# Editing a minibinder against the repressor NsrR

The target is NsrR from Planctomycetota, a helix-turn-helix transcriptional repressor; the sequence used here may be only one domain of it. The site under study combines helices from the start, middle and later part of the chain with neighboring loops and the C-terminal tail.

Target sequence: MLSQTVEYALRAVVYLAQHAPEPQKTSEIAAVTKVPPAYLSKVLQGLRTEDIVHLQRGVGGGVSLAKLPAELTILDVVNAVDPIQRITTCPLDLAAHGVRLCALHRRMDDAIKEMENAFRSTTLAELLQDPNPSVPLCGAED

The binder has 66 residues, forming two helices joined by a loop.

Starting binder: DESEKQKAFEKIQKRLNQLIKKLALFEWIFAWAGSGSSESARKFLKKLRKKFKEIQKELREFLAEQ

Predicted structure:
Amino acid sequence: MLSQTVEYALRAVVYLAQHAPEPQKTSEIAAVTKVPPAYLSKVLQGLRTEDIVHLQRGVGGGVSLAKLPAELTILDVVNAVDPIQRITTCPLDLAAHGVRLCALHRRMDDAIKEMENAFRSTTLAELLQDPNPSVPLCGAED
Amino acid sequence: DESEKQKAFEKIQKRLNQLIKKLALFEWIFAWAGSGSSESARKFLKKLRKKFKEIQKELREFLAEQ
Repeated sequence: MLSQTVEYALRAVVYLAQHAPEPQKTSEIAAVTKVPPAYLSKVLQGLRTEDIVHLQRGVGGGVSLAKLPAELTILDVVNAVDPIQRITTCPLDLAAHGVRLCALHRRMDDAIKEMENAFRSTTLAELLQDPNPSVPLCGAED
Repeated sequence: DESEKQKAFEKIQKRLNQLIKKLALFEWIFAWAGSGSSESARKFLKKLRKKFKEIQKELREFLAEQ
């Protein structure tokens, strides 16, 4: 159970992508994804702030993706709820850390960049493609 | 000055542990998705997590040397 916020956000977004473009009631999202309702509200607000979802009121309303699943990346979702922070502070402490520690900081940042690139290149549509269209990504059994 | 150096190292180690944990979650997500591109992504993330663990080991060795 490493990052509940990212896991819950991905469960919600995967569910919405499977039903796109039709709005889904928040209660239905919570029931299917097994995300606690109060936590789901927080997650959805973060996603709305970053223009990943629309929240619509009234009859026929609900939550829907604001982007096509083919255009929405894993990186978009991750950055909306638990942003990946690059390591840019190595120059501030070069004198205190020495050349070797600066090299370690650069290697860490290079690895973070590689992770960002992998997530940037992976869309929700790709995540959902056949032959195994699992419904929401949940840690149902661990 | 040595205290500030130690704080900086602890901050880096904490961040590295957080990144390793995030990578484990993403490996699980891509394994769950089950597509061929998901399998390639999962293997890449596994290699990346190993790279972070190697960096973590080097950081601990550096701290031991002062």

Every structure and change in binding described here is a computer prediction, not an experimental observation. Each variant is built on the running best and compared with it. Edited residues always belong to the binder, and the residues they touch belong to the target.

## Lys22 to Phe and Leu48 to Ile

Lys22 lies in the first helix and Leu48 in the second. Neither has defined contacts, since the starting design has no reliable placement on the target. How does changing both affect it?

The variant ranks higher and becomes the running best. Phe22 nestles among target Leu2, Ser3, Val6, Val78, Met115 and Phe119, while Ile48 meets Ala111, Glu114 and Met115. An aromatic ring probably suits that greasy pocket better than a charged lysine, though the edits are not separated here.

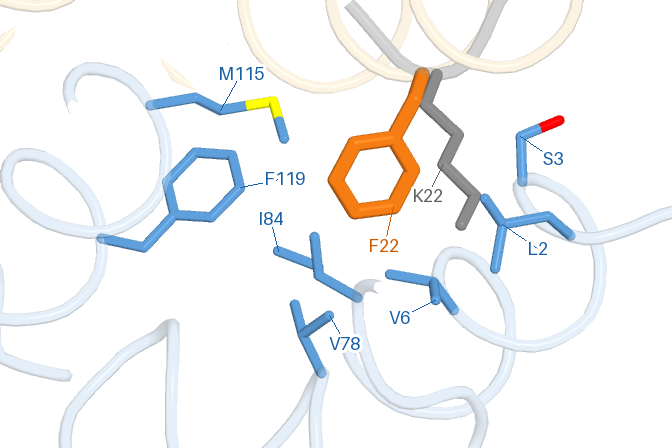
Lys22 to Phe near target Val6, Val78, Met115 and Phe119, with the old side chain gray, the new one orange and target residues blue. Only one of the repeated predictions is pictured each time, with dashes for its possible hydrogen bonds; the description keeps to bonds found in a majority of the models.

## Ser35 to Thr and Gln66 to Tyr

Ser35 in the loop and Gln66 at the chain's end make no lasting contact with the target. What comes of enlarging them?

The pair is predicted to be harmful. Thr35 reaches target Gln129, Tyr66 finds no partner, and binder Trp32 loses target Leu127. A branched residue may disturb the loop, but either edit could be responsible.

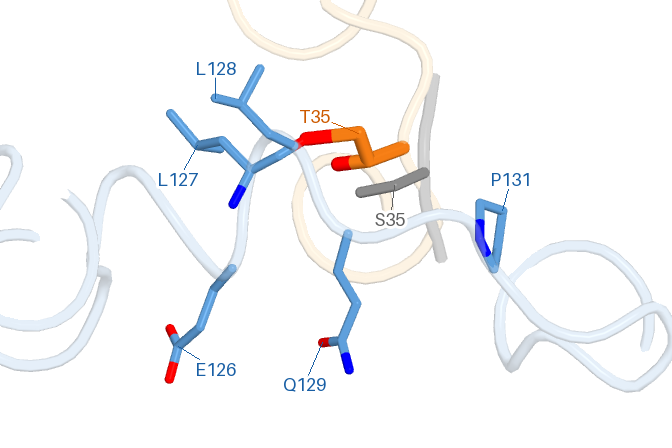
Ser35 to Thr near target Leu127 and Gln129, with the old binder laid onto the new pose.

## Ile29 to Arg and Leu45 to Ala

Ile29 in the first helix rests on target Leu127, and Leu45 in the second on Phe119. What follows when one gains a charge and the other shrinks?

The edits are predicted to destabilize the complex severely, and no reliable placement remains. Putting a charge against leucine and trimming a hydrophobic contact could each contribute.

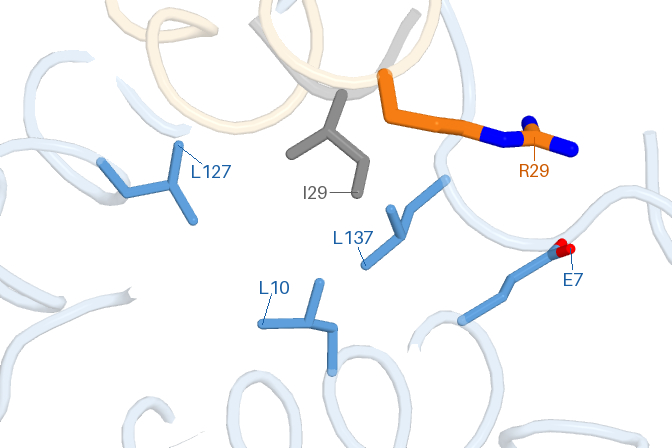
Ile29 to Arg near target Leu10, Leu127 and Leu137, with the variant laid onto the earlier design's pose.

## Ala8 to Gly and Ala33 to Gln

These alanines, toward opposite ends of the first helix, touch target Leu92 and Leu127 respectively. How do glycine and glutamine compare?

This variant ranks lower. Gly8 loses its contact. Gln33 keeps Leu127, but binder Ile29 and Trp32 both leave that residue, and Trp32 also leaves Leu137. Glycine may loosen the helix, or glutamine may crowd its neighbors.

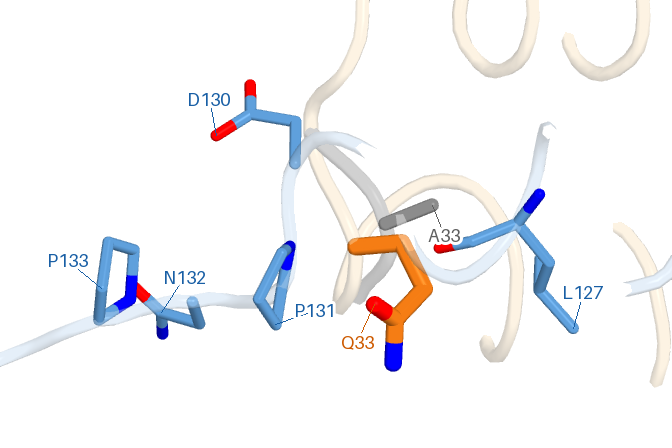
Ala33 to Gln beside target Leu127, Asp130 and Asn132.

## Phe9 to Met

Phe9, early in the first helix, lies against target Leu92 and Leu101. What does a flexible hydrophobic side chain do here?

Methionine is predicted to diminish binding. It touches the same leucines, while binder Trp32 loses target Leu127 and some contacts form elsewhere. These shifts give no clear explanation, though a rigid ring may fill the space better.

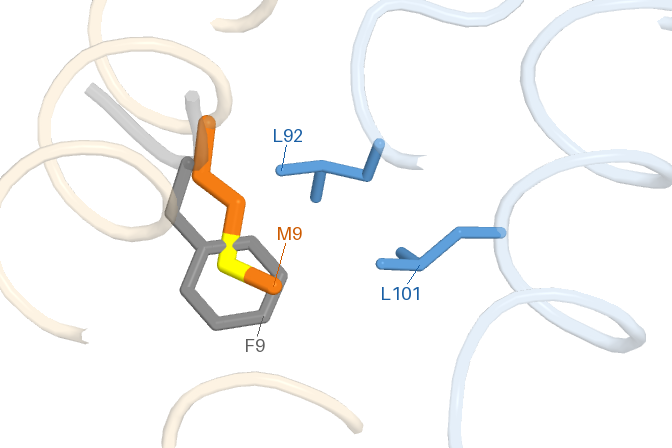
Phe9 to Met beside target Leu92 and Leu101.

## Ser37 to Leu

Ser37, near the start of the second helix, has no steady partner on the target. What is the effect of leucine?

The edit is predicted to be very damaging, leaving the binder without a dependable pose. Contacts do not explain this. Serine often stabilizes the beginning of a helix, a role leucine would fill poorly.

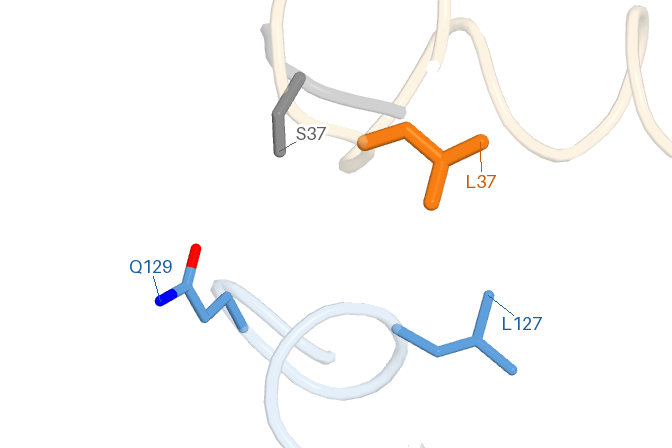
Ser37 to Leu near target Leu127 and Gln129, with the variant laid onto the earlier design's pose.

## Phe22 to Gln

Phe22 in the first helix sits among target Leu2, Ser3, Val6, Val78, Met115 and Phe119. How does a neutral, polar side chain fare there?

It ranks far lower, and the complex no longer has a trustworthy arrangement. This lone edit shows that position 22 matters. Glutamine, like the original lysine, probably leaves the hydrophobic pocket unsatisfied.

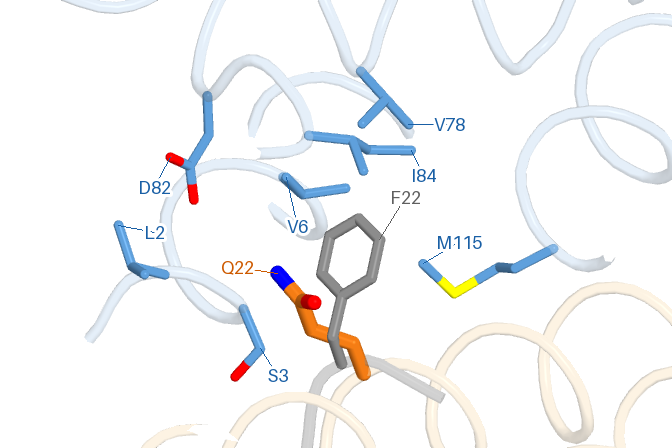
Phe22 to Gln near target Val6, Val78 and Met115.

## Phe22 to Tyr and Trp32 to Ile

Phe22 occupies that same pocket. Trp32, late in the first helix, touches target Val14, Leu127, Leu128 and Val135 through Leu137, and hydrogen-bonds to the Val135 backbone. What happens when both rings are replaced?

The combination is predicted to destabilize the complex. Tyr22 keeps most of the pocket, trading Val78 for Ile84, but Ile32 touches only Pro136. Losing tryptophan's broad surface and hydrogen bond is a likely cost, although tyrosine's hydroxyl may add to it.

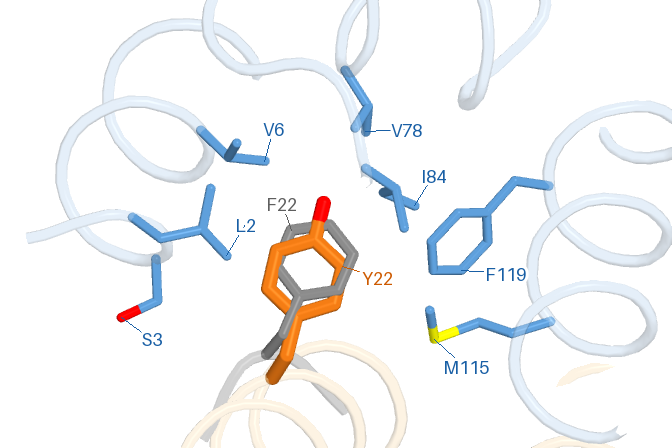
Phe22 to Tyr among target Val6, Val78, Ile84, Met115 and Phe119.

## Ala8 to Glu

Ala8 in the first helix touches target Leu92. What does a longer, acidic side chain bring?

Glutamate is predicted to boost binding, and this variant becomes the running best. Glu8 lies against target Pro91 without forming a salt bridge. Binder Ile29 gains target Leu137 and binder Leu59 gains Leu104, while Trp32 gives up some packing. The benefit may come from longer reach or a small shift of the whole binder.

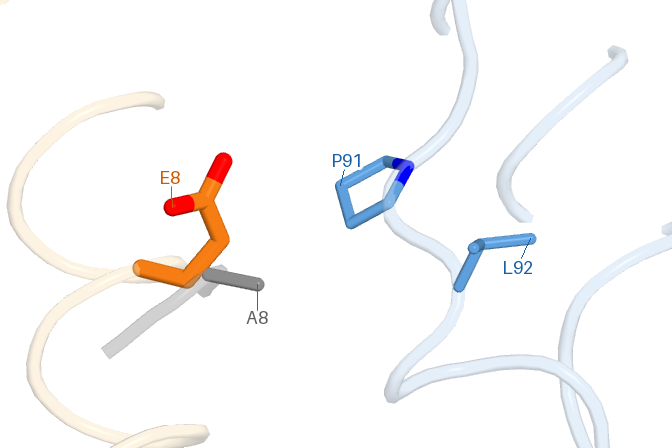
Ala8 to Glu beside target Pro91 and Leu92.

## Leu19 to Tyr and Gly36 to Val

Leu19, midway along the first helix, contacts target Met1, Ile112 and Met115. Gly36, where the second helix begins, has no regular partner. How do bulkier residues perform?

They are predicted to be strongly harmful. Tyr19 reaches Met108 and hydrogen-bonds to the backbone of target Gln85, but binder Arg15 loses its own bond there and Phe22 loses Met115. Tyrosine may displace its neighbors, while Val36, still without a partner, could strain the turn.

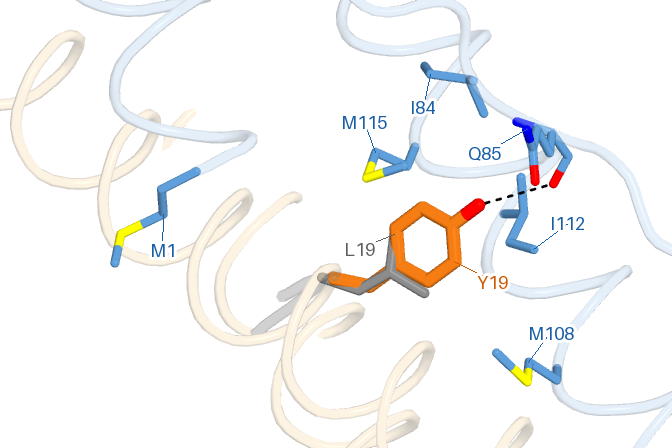
Leu19 to Tyr near target Gln85, Met108, Ile112 and Met115.

## Phe26 to Tyr and Phe62 to Met

Phe26 in the first helix is surrounded by target Val6, Leu10, Ile74, Val78 and Phe119. Phe62, late in the second, meets His97, Arg100 and Leu101. Where does this pair rank?

It ranks much lower. Tyr26 loses both valines and Met62 loses His97. A hydroxyl is probably unwelcome in the nonpolar pocket around position 26, though the methionine may share the blame.

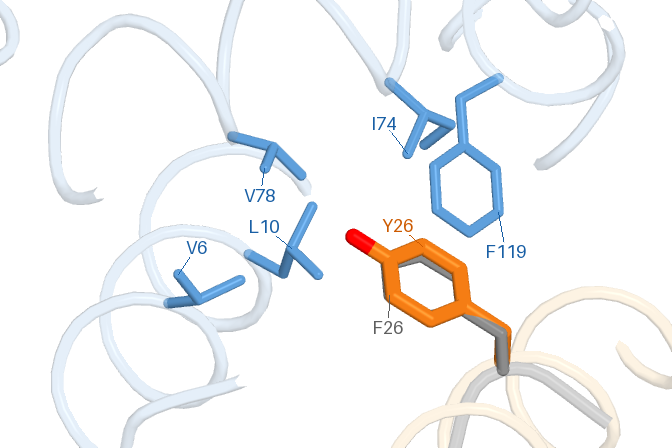
Phe26 to Tyr among target Val6, Leu10, Ile74, Val78 and Phe119.

## Ile12 to Leu and Ala33 to Met

In the first helix, Ile12 touches target His105 and Ala33 touches Leu127. What results from these hydrophobic substitutions?

They are predicted to diminish binding, even though Leu12 adds target Met108 and Met33 adds Val14. Binder Ile29 loses target Leu137. As with glutamine earlier, a long side chain at 33 may get in the way, but neither is tested alone.

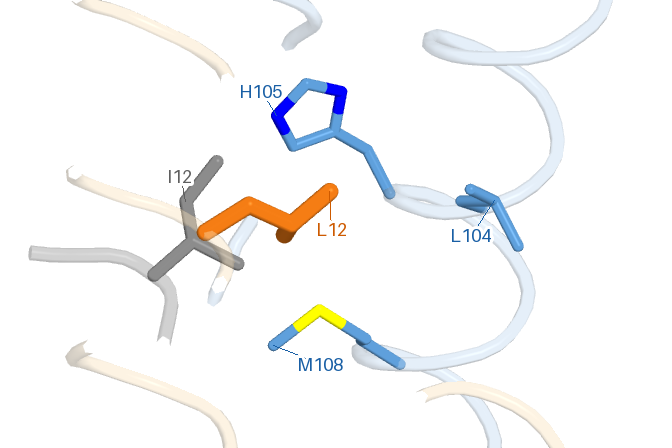
Ile12 to Leu beside target Leu104, His105 and Met108.

## Ser35 to Thr and Glu58 to Ile

Ser35 in the loop grazes target Glu126 and Gln129. Glu58 in the second helix lies on Leu104 and forms a salt bridge with Arg107. What do these branched replacements do?

The variant is predicted to be highly damaging, and no credible pose emerges. Isoleucine cannot pair with arginine, which is a plausible cause. However, Thr35 also appeared in an earlier, lower-ranking variant.

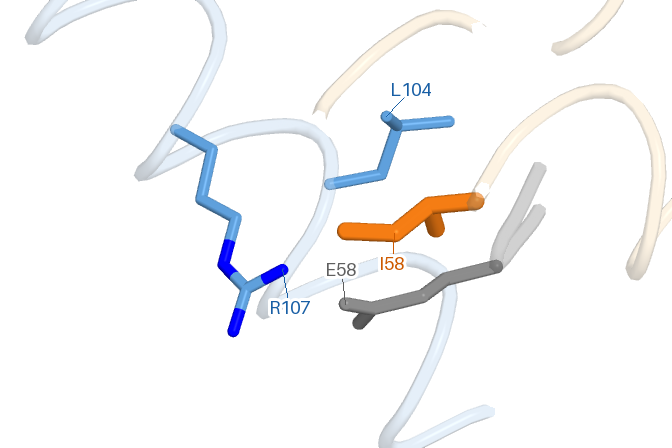
Glu58 to Ile near target Leu104 and Arg107.

## Glu8 to Arg and Leu25 to Phe

Glu8 rests on target Pro91, and Leu25, farther along the first helix, on Glu7. How does a charge reversal combine with a larger hydrophobic residue?

Together they are predicted to destabilize the complex greatly. Arg8 leaves Pro91 and only brushes Leu94, while Phe25 keeps Glu7 and adds Leu10. Arginine may fit this edge poorly, or the new ring may crowd the interface.

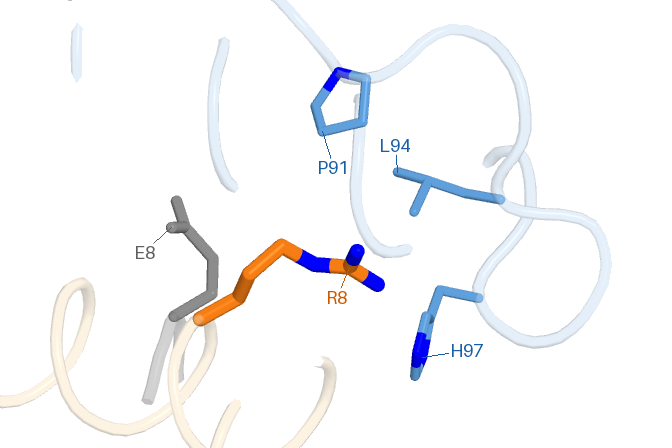
Glu8 to Arg near target Pro91, Leu94 and His97.

## Leu16 to Ile and Phe52 to Leu

Leu16 in the first helix and Phe52 in the second both touch target Met108, and Phe52 also covers Ala111 and Ile112. What is the result of reshaping this patch?

The variant ranks far lower. Ile16 hardly reaches Met108, and Leu52 retains only Ala111. The edits appear to leave a hydrophobic stretch of the target helix poorly covered.

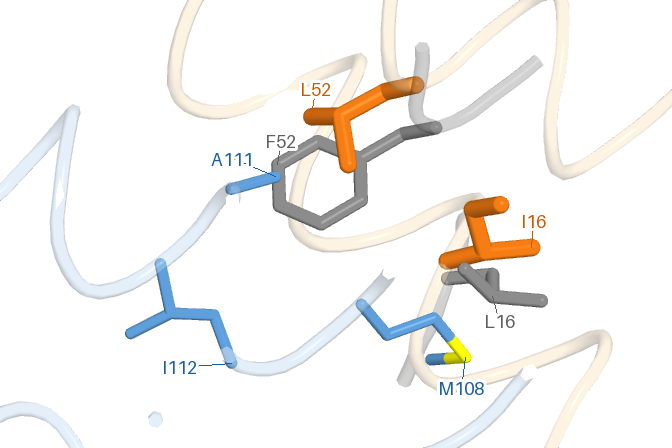
Phe52 to Leu and Leu16 to Ile near target Met108, Ala111 and Ile112.

## Gln6 to Arg and Ala41 to Lys

Neither Gln6 in the first helix nor Ala41 in the second touches the target consistently. What happens when both become positively charged?

The edits are predicted to be advantageous, and both pass into the running best. Lys41 forms a salt bridge with target Glu126 and hydrogen-bonds to Thr122 and the Ser121 backbone. Arg6 makes no steady contact, although neighboring Lys5 now bonds to target His97. Lysine's reach into a polar patch is the likelier explanation, but it is not isolated.

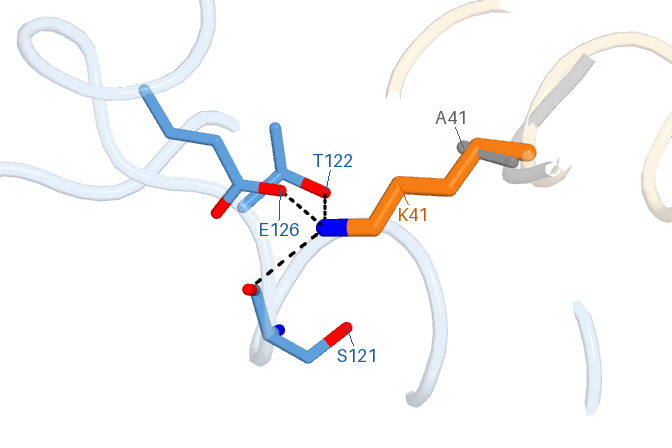
Ala41 to Lys beside target Ser121, Thr122 and Glu126.

## Lys5 to Ile and Phe26 to Tyr

Lys5, early in the first helix, lies against target His97 and hydrogen-bonds to it. Phe26 contacts Val6, Leu10, Ile74, Val78 and Phe119. How does this pairing fare?

It is predicted to diminish binding sharply. Ile5 exchanges His97 for Leu94, and Tyr26 holds only Ile74 and Phe119. Having now drawn back from the pocket with different companion edits, tyrosine is the stronger suspect.

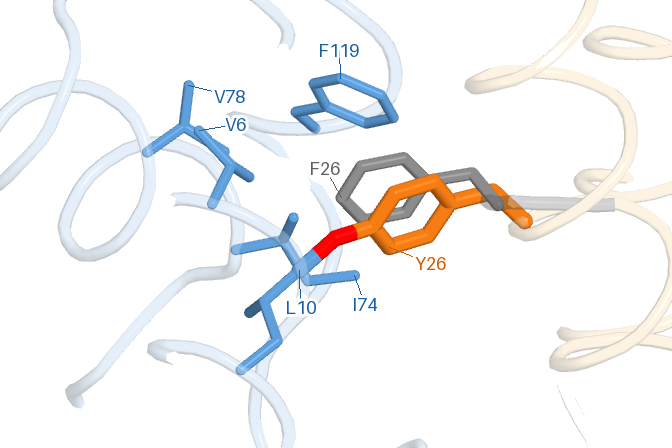
Phe26 to Tyr near target Val6, Leu10, Ile74, Val78 and Phe119.

## Phe26 to Tyr and Gly36 to Val

Phe26 fills the pocket lined by target Val6, Leu10 and Phe119, while Gly36 at the start of the second helix has no stable contact. What do these edits do together?

They are predicted to be very harmful, and the binder finds no convincing position. Each has appeared only in variants that rank far lower, so a buried hydroxyl and a strained turn both remain plausible causes.

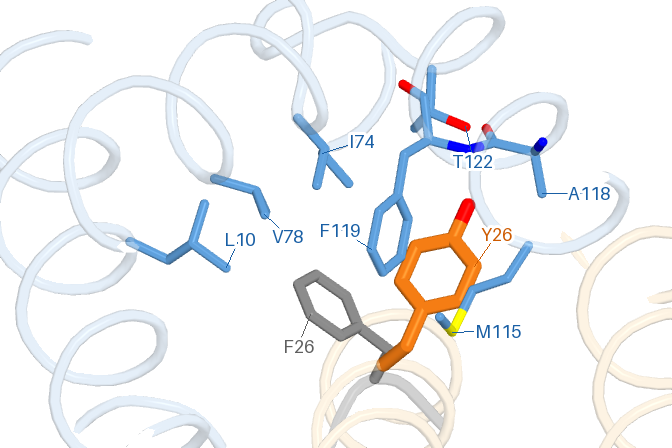
Phe26 to Tyr near target Leu10, Ile74, Val78 and Phe119.

## Lys5 to Ile and Ile29 to Leu

In the first helix, Lys5 hydrogen-bonds to target His97, and Ile29 touches Leu127 and Leu137. How does the complex respond to these substitutions?

The pair is predicted to be helpful and becomes the running best. Ile5 lies against Leu94 and His97, and Leu29 adds Leu10 to the existing contacts. Binder Leu25, Trp28 and Trp32 pick up target Leu137, Cys138 and Ser134 respectively. Leucine's shape may seat the helix better against the tail, though the credit cannot be divided. Ile5's presence here further implicates Tyr26 in their earlier pairing.

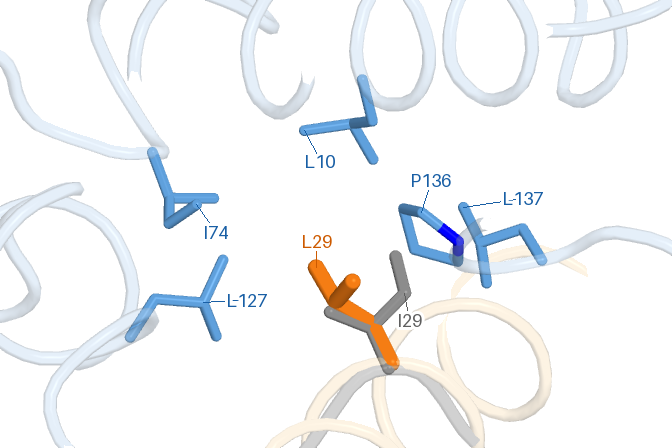
Ile29 to Leu among target Leu10, Leu127 and Leu137.

## The resulting design

That last variant is the best overall, ranking far higher than the start, with a confidently predicted interface. It carries Lys5 to Ile, Gln6 to Arg, Ala8 to Glu, Lys22 to Phe, Ile29 to Leu, Ala41 to Lys and Leu48 to Ile.

Final binder: DESEIRKEFEKIQKRLNQLIKFLALFEWLFAWAGSGSSESKRKFLKKIRKKFKEIQKELREFLAEQ

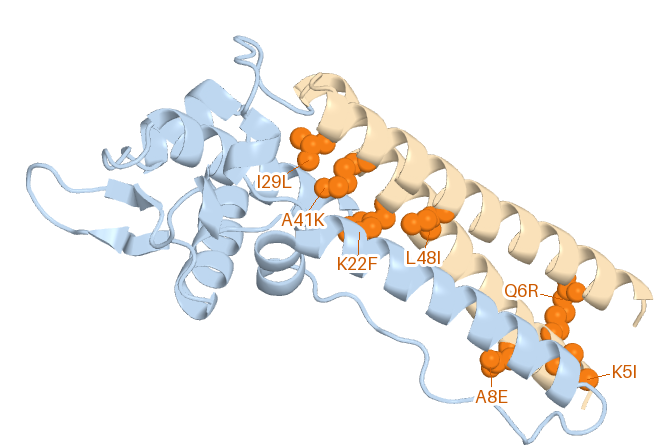
The whole final complex, with the target pale blue, the binder pale orange and side chains that differ from the start as orange spheres.

## What this target wants from a binder

The predictions favor a hydrophobic center, with binder Phe22 and Phe26 against target Val6, Val78 and Phe119. Binder Leu29 and Trp32 extend this surface toward the target's tail, while Leu16, Leu19, Ile48 and Phe52 cover the helix running from target Met108 to Met115. Near the binder's N-terminus, the favored set is Ile5, Glu8 and Phe9, facing the target's Pro91 to Leu101 stretch.

At the rim, the models favor complementary charges: binder Lys41 with target Glu126, and binder Glu58 with target Arg107.

They disfavor polar groups at binder positions 22, 26 and 29, smaller replacements for the interface aromatics, and added bulk at 33 and 35 through 37. The evidence is firmest for Phe22, Glu8, Phe9 and Ser37, each tested by a single edit; the other preferences are inferred from paired edits and modelled contacts.